# Fitting a Nanobody to an Acidic Helical Surface

How should a binder cover nonpolar side chains that lie among carboxylates? Burying hydrocarbon is generally favorable, but stripping water from a charge is costly unless a polar partner replaces it. A largely helical site on the DUF2513 domain-containing protein of Pigmentiphaga litoralis poses this problem. All structures and binding effects here are model predictions, and experiments might show otherwise.

Target sequence: MQRDSHTVVLLLRLLREAETSYVGTTALSEGLADIAGDDDVPEGWTQHHLEIMSDIGLVKPKHPGPVTSSTEWRLAWEGYNAVEDSGDDDEDDDTLDD

Starting nanobody: EVQLVESGGGLVQTGDSLRLSCAASGSSGRIYIMAWFRQAPGKQRELVARVDSGGNAVYADFAKVRFTISRDTAKQTVYLQMSSLRPEDTAVYYCAVVWRASLYWGQGTQVTVSS

Computed backbone of the complex, before any changes:
């Protein structure tokens, strides 16, 4: 359960930082491996997380239909909002709380 | 880190209603999406419904008629009203929220619908 939240954050950032609007599942897996610094991403790991993220409204596949290992992804509107609020300098969480 | 506390599950009979609740605590700020998922034994976790900060809801096909998601922004709480329950609704129901690009899950609440 908790492992999924790290992967979600990393995938959102990879999509936000990409030079293209759509990014393929394989490229996202390579990005995750680069960030982790060594290990291959397990087969199906990236696709699994993207499917959950799509269900909750953070990402969308390029084309409607069955998701495969070749599916390309973009941020949905809510995904853009989530990653914008997580900004690199938002570690200061002690602002005024109502 | 957001902490999620789910309640309202239990053992009920076919045709009964239940209301699940999930309260989010542990940080201030915007929670963009609150959602319910469910997972039956041997199956993958699936979306039941989600609701954004503006109150717009999306439902899975099986839930569109019988289930209603709502949120109370002041309490940072999401609800799932389940009506006309059927044995196939038997599952662990999980609350999920999106906060600061992270997806947080509750520990789940069991719903069991007997025939």

Numbering is sequential along each chain, with no antibody scheme. Target residues are always labeled as such, and all others belong to the nanobody.

At the start, I33, A35, F37, R50 and V98 surround target I56. Framework residues F37 and L47 rest against target D55, L103 meets target V8, and Y32 reaches target N81 and D85. Each design mutates the incumbent, the best sequence so far.

## CDR3 and CDR1 against the helices

The L103Y variant is predicted to lose binding strength against the starting design. In CDR3, L103 packs against target V8, whereas the tyrosine variant cannot be placed with confidence. A rigid, hydroxyl-bearing ring may fit this aliphatic contact poorly.

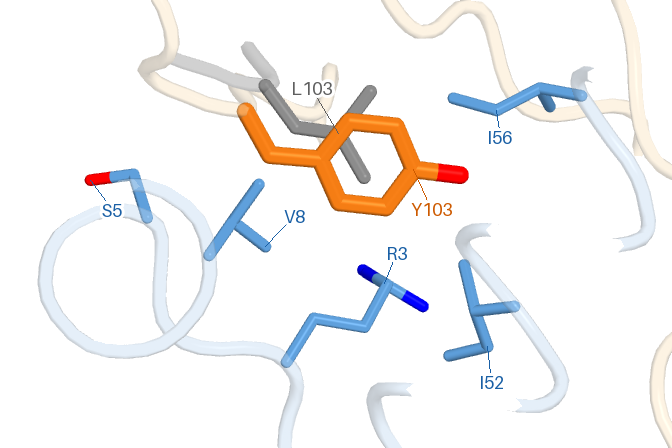
L103Y near target S5, V8 and I52, with the old side chain gray, the new one orange and target residues blue. Throughout, dashed lines are the polar contacts of just the one model drawn; the text counts only contacts that most of the models share.

The pair Y32T+R100F leaves the computed stability of the complex about unchanged. In CDR1, Y32 lies against target N81 and D85 and hydrogen-bonds to the latter, while threonine only grazes target E78 and D85. In CDR3, R100 brushes target A82 and S86, while phenylalanine settles onto target D85 and S86. A loss and a gain may cancel, and neither mutation is kept.

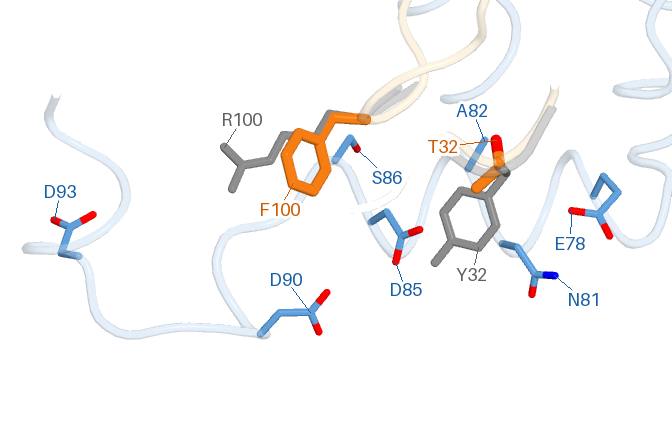
Y32T+R100F beside target E78, N81, A82, D85 and S86.

When I33F+A35W is modeled, the complex is destabilized. Both original CDR1 residues contact target I56, and I33 also meets target E78. The variant has no reliable binding geometry, which suggests crowding, although this design cannot apportion the blame between the rings.

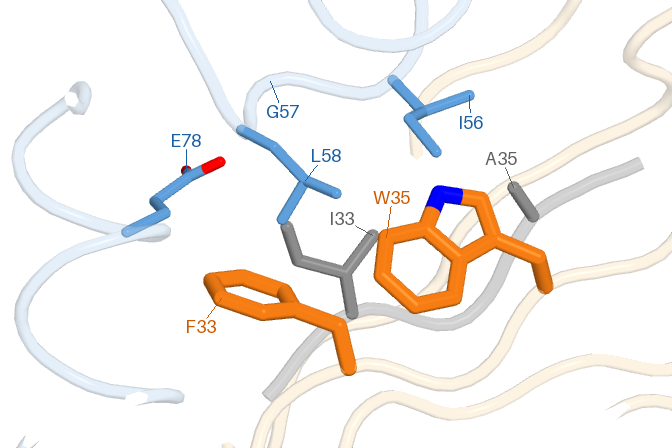
I33F+A35W around target I56, G57, L58 and E78.

## CDR2 and its neighbors

R50Y is a predicted gain for binding, and the variant becomes the incumbent. Arginine in this CDR2 position hydrogen-bonds to the backbone of target D55 and lies across target I56 and G57. Tyrosine packs against target I56, and its broad ring plausibly covers that hydrocarbon better. Adjustments elsewhere may contribute: A101 gains a backbone hydrogen bond with target V9, and Y32 shifts from target D85 to target E78, which I33 releases.

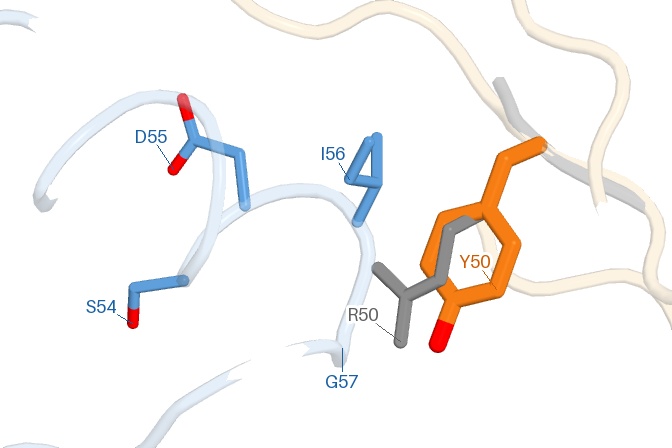
R50Y beside target D55, I56 and G57.

Applied to the incumbent, G54S is binding-neutral in the model and is not retained. Neither residue makes a lasting target contact from this part of CDR2, so the added hydroxyl apparently has nothing to engage.

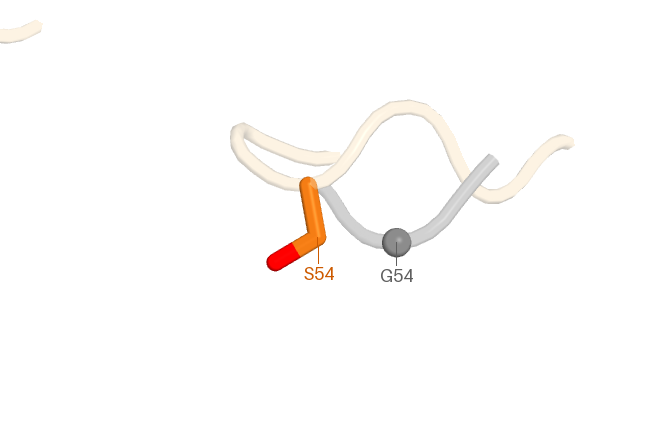
G54S, with no target residue near enough to be drawn.

The D52Y variant roughly keeps the incumbent's predicted strength. In CDR2, D52 holds a negative charge near target E78, whereas tyrosine is neutral and packs against that glutamate. Relief of repulsion may be offset by the cost of shielding a carboxylate from water. The incumbent stands.

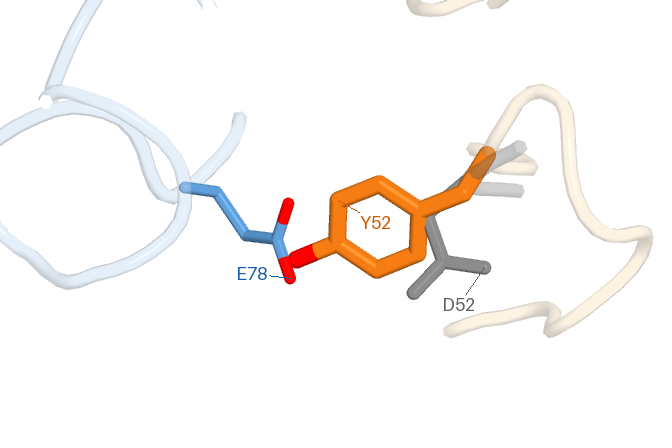
D52Y next to target E78.

The computed outcome of Y50I is a severely destabilized complex. Tyrosine's contact with target I56 gives way to an uncertain placement of the nanobody. Hydrophobicity alone seems insufficient, perhaps because the shorter, branched isoleucine lacks the reach of both tyrosine and arginine.

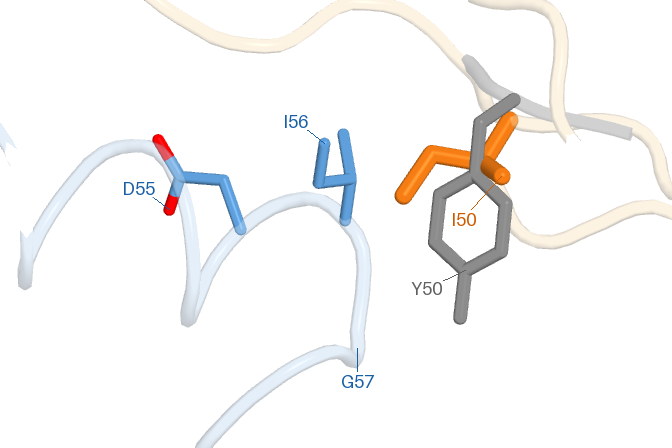
Y50I laid onto the earlier design's pose, near target D55, I56 and G57.

When Y50T+L103V is modeled, the complex is greatly destabilized. The mutations shorten the side chains that meet target I56 and V8, respectively, and no dependable arrangement emerges. Threonine may share isoleucine's lack of reach at position 50, but its effect cannot be separated from that of valine.

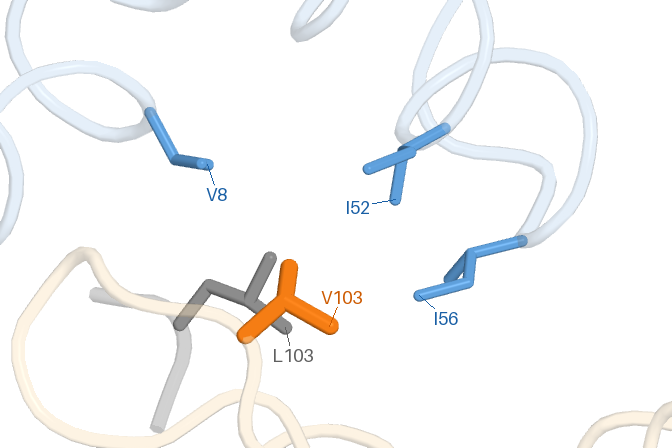
The L103V mutation near target V8, I52 and I56.

## CDR1 and CDR3 from rim to center

Y32V is an expected gain for binding and is carried forward. Valine gives up tyrosine's hydrogen bonds to target E78 and N81 but preserves packing on both and on target A82. Meanwhile, R30 comes to rest on target N81 and hydrogen-bonds to its backbone, and I33 regains target E78. A compact nonpolar residue may let CDR1 settle better. The similarly sized threonine appears only alongside R100F in an earlier background, so it offers no clean comparison.

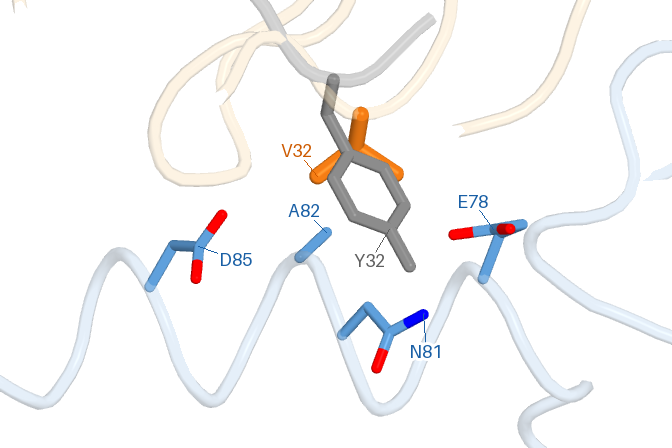
Y32V facing target E78, N81, A82 and D85.

Applied to the incumbent, V98I+S102G favors binding in the model, and both CDR3 mutations are kept. V98 by now contacts only target L58, while isoleucine, one carbon larger, spans target I56 and L58. Position 102 skims target S5 and V9 as either serine or glycine. Elsewhere, R30 gains packing on target D85, Y104 meets target S5, and S53 hydrogen-bonds to target N81, while V32 loses target A82 and Y50 loses a contact with target D55. Fuller packing, glycine's backbone freedom, or both could be responsible.

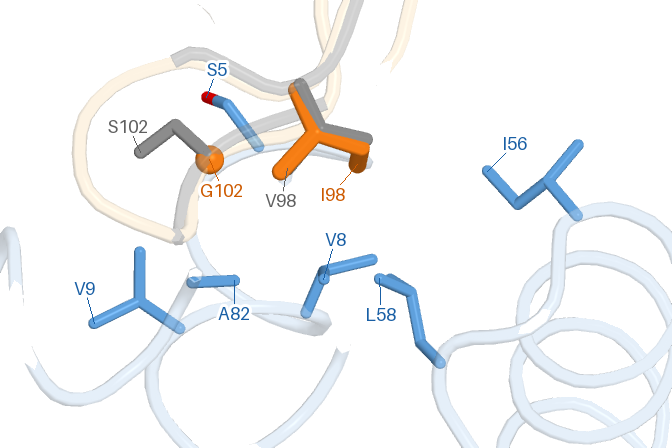
V98I+S102G among target S5, V9, I56 and L58.

The interaction made by the I33V variant holds about the same predicted strength. Both side chains contact target I56 and E78 from CDR1, so isoleucine's extra carbon appears dispensable here. With no clear gain, I33 stays.

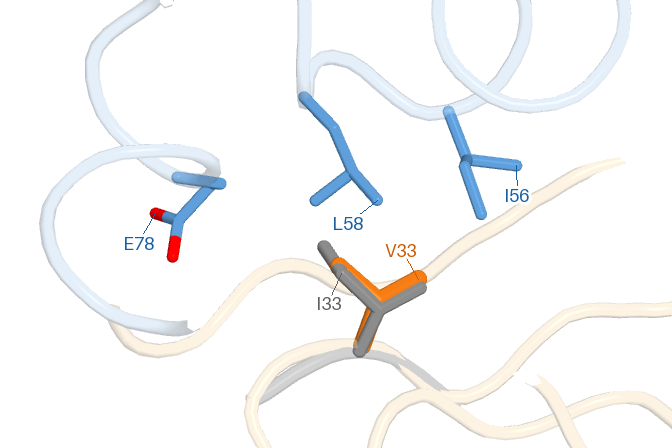
I33V near target I56, L58 and E78.

The expected outcome of I33F is a large loss of complex stability. Isoleucine sits against target I56 and E78, but the phenylalanine variant finds no well-defined fit. Since valine is tolerated, the likely limit is space for a ring. This mutation is harmful even without A35W, whose individual effect remains unknown.

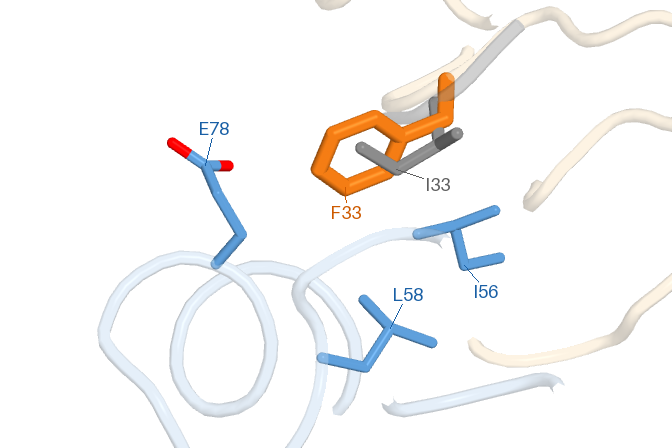
I33F near target I56, L58 and E78.

When L103Y is modeled on the present incumbent, the complex is sharply destabilized. L103 now makes a backbone hydrogen bond with target S5 as well as packing on target V8, and tyrosine again leaves the binding geometry unresolved. A ring that displaces this stretch of CDR3 could disrupt both contacts, which might explain the heavier penalty.

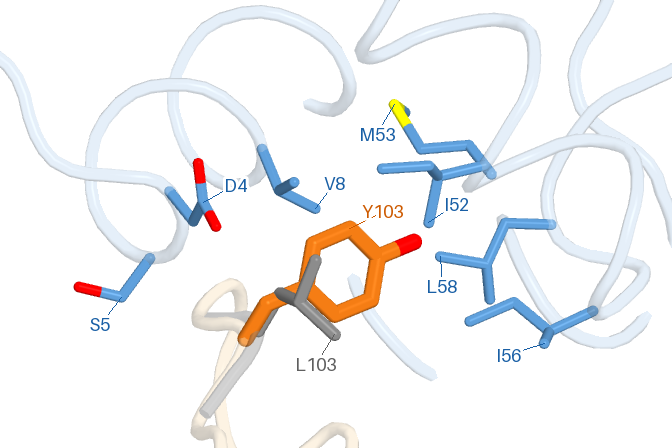
L103Y superimposed on the earlier design's pose, near target S5, V8, I52 and I56.

## CDR2 and CDR1 beside the carboxylates

D52S is a computed gain for binding and joins the incumbent. Aspartate here presses against the like-charged target E78, which serine scarcely reaches. Because tyrosine also removes the charge without a benefit, albeit in an earlier background, small size probably matters along with neutrality. The gain comes even though V32 loses target E78 and S53 loses hydrogen bonds to target E78 and N81.

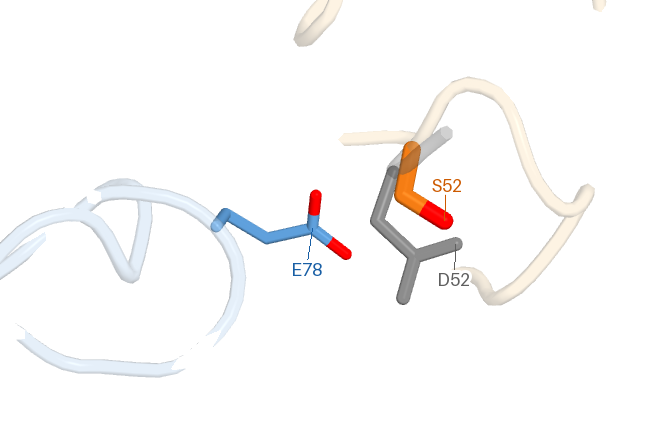
D52S next to target E78.

Applied to this incumbent, the reversion Y50R is predicted to disfavor binding. Arginine keeps the contact with target I56 and recovers both target G57 and the hydrogen bond to the backbone of target D55. V32, I33 and A35 also gain packing. However, R30 loses its hydrogen bond to target N81 and its salt bridge with target E84, and A101 loses its backbone bond with target V9. Tyrosine, which stays, seems to seat the whole nanobody more favorably.

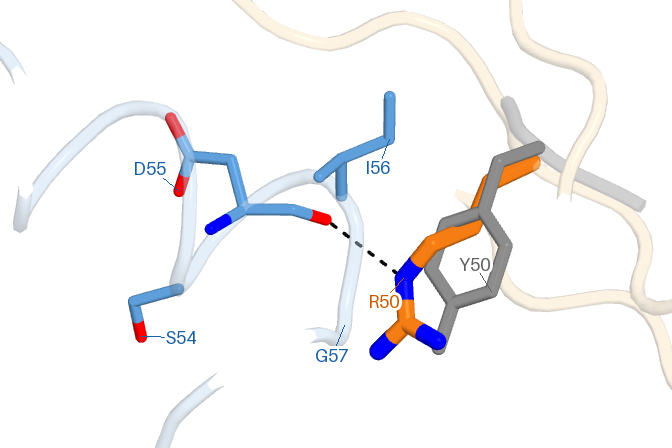
Y50R beside target D55, I56 and G57.

The R30Y variant loses modeled binding strength against the incumbent and is set aside. From CDR1, R30 packs on target N81, hydrogen-bonds to its backbone, and forms salt bridges with target E84 and D85. Tyrosine makes only glancing contact with target D85. S53 recovers its hydrogen bonds to target E78 and N81, but these apparently cannot replace a positive charge at this acidic edge.

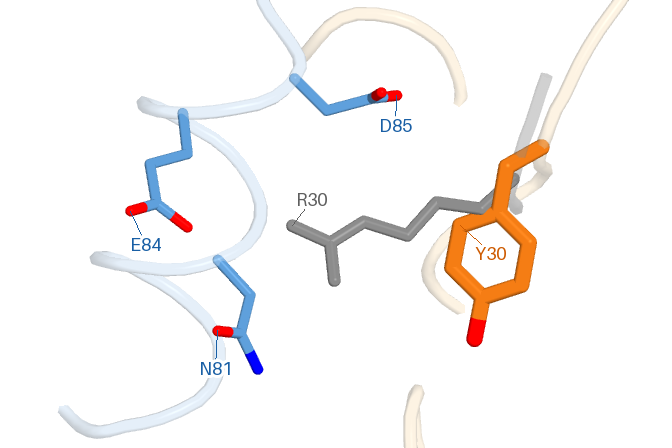
R30Y facing target N81, E84 and D85.

## The whole interface

The best design carries Y32V+R50Y+D52S+V98I+S102G. It is predicted to bind far better than the start, with a confidently modeled interface.

Its sequence: EVQLVESGGGLVQTGDSLRLSCAASGSSGRIVIMAWFRQAPGKQRELVAYVSSGGNAVYADFAKVRFTISRDTAKQTVYLQMSSLRPEDTAVYYCAVIWRAGLYWGQGTQVTVSS

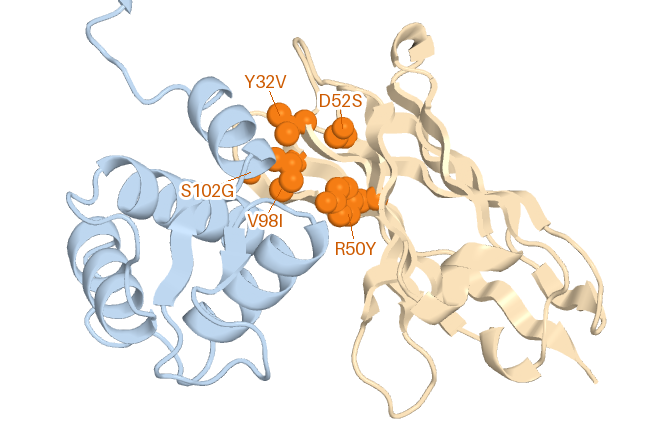
The final complex, with the target pale blue, the nanobody pale orange and side chains that differ from the start as orange spheres.

The predictions favor closely fitted nonpolar cover for target I56 and L58: tyrosine at position 50, isoleucine or valine at 33, and isoleucine at 98, the last supported only together with G102. Framework residues F37, L47 and W105, never varied, extend the interface over target D55, I56, I52 and D4. In CDR3, leucine at 103 suits target V8, while the backbones of A101 and L103 hydrogen-bond to target V9 and S5.

Along the acidic rim, the predictions favor arginine at 30 for target E84 and D85, compact valine at 32 against target N81 and A82, and small, neutral serine at 52 near target E78. They disfavor aromatic rings at 30, 33 and 103, arginine or a short branched side chain at 50, and a negative charge at 52.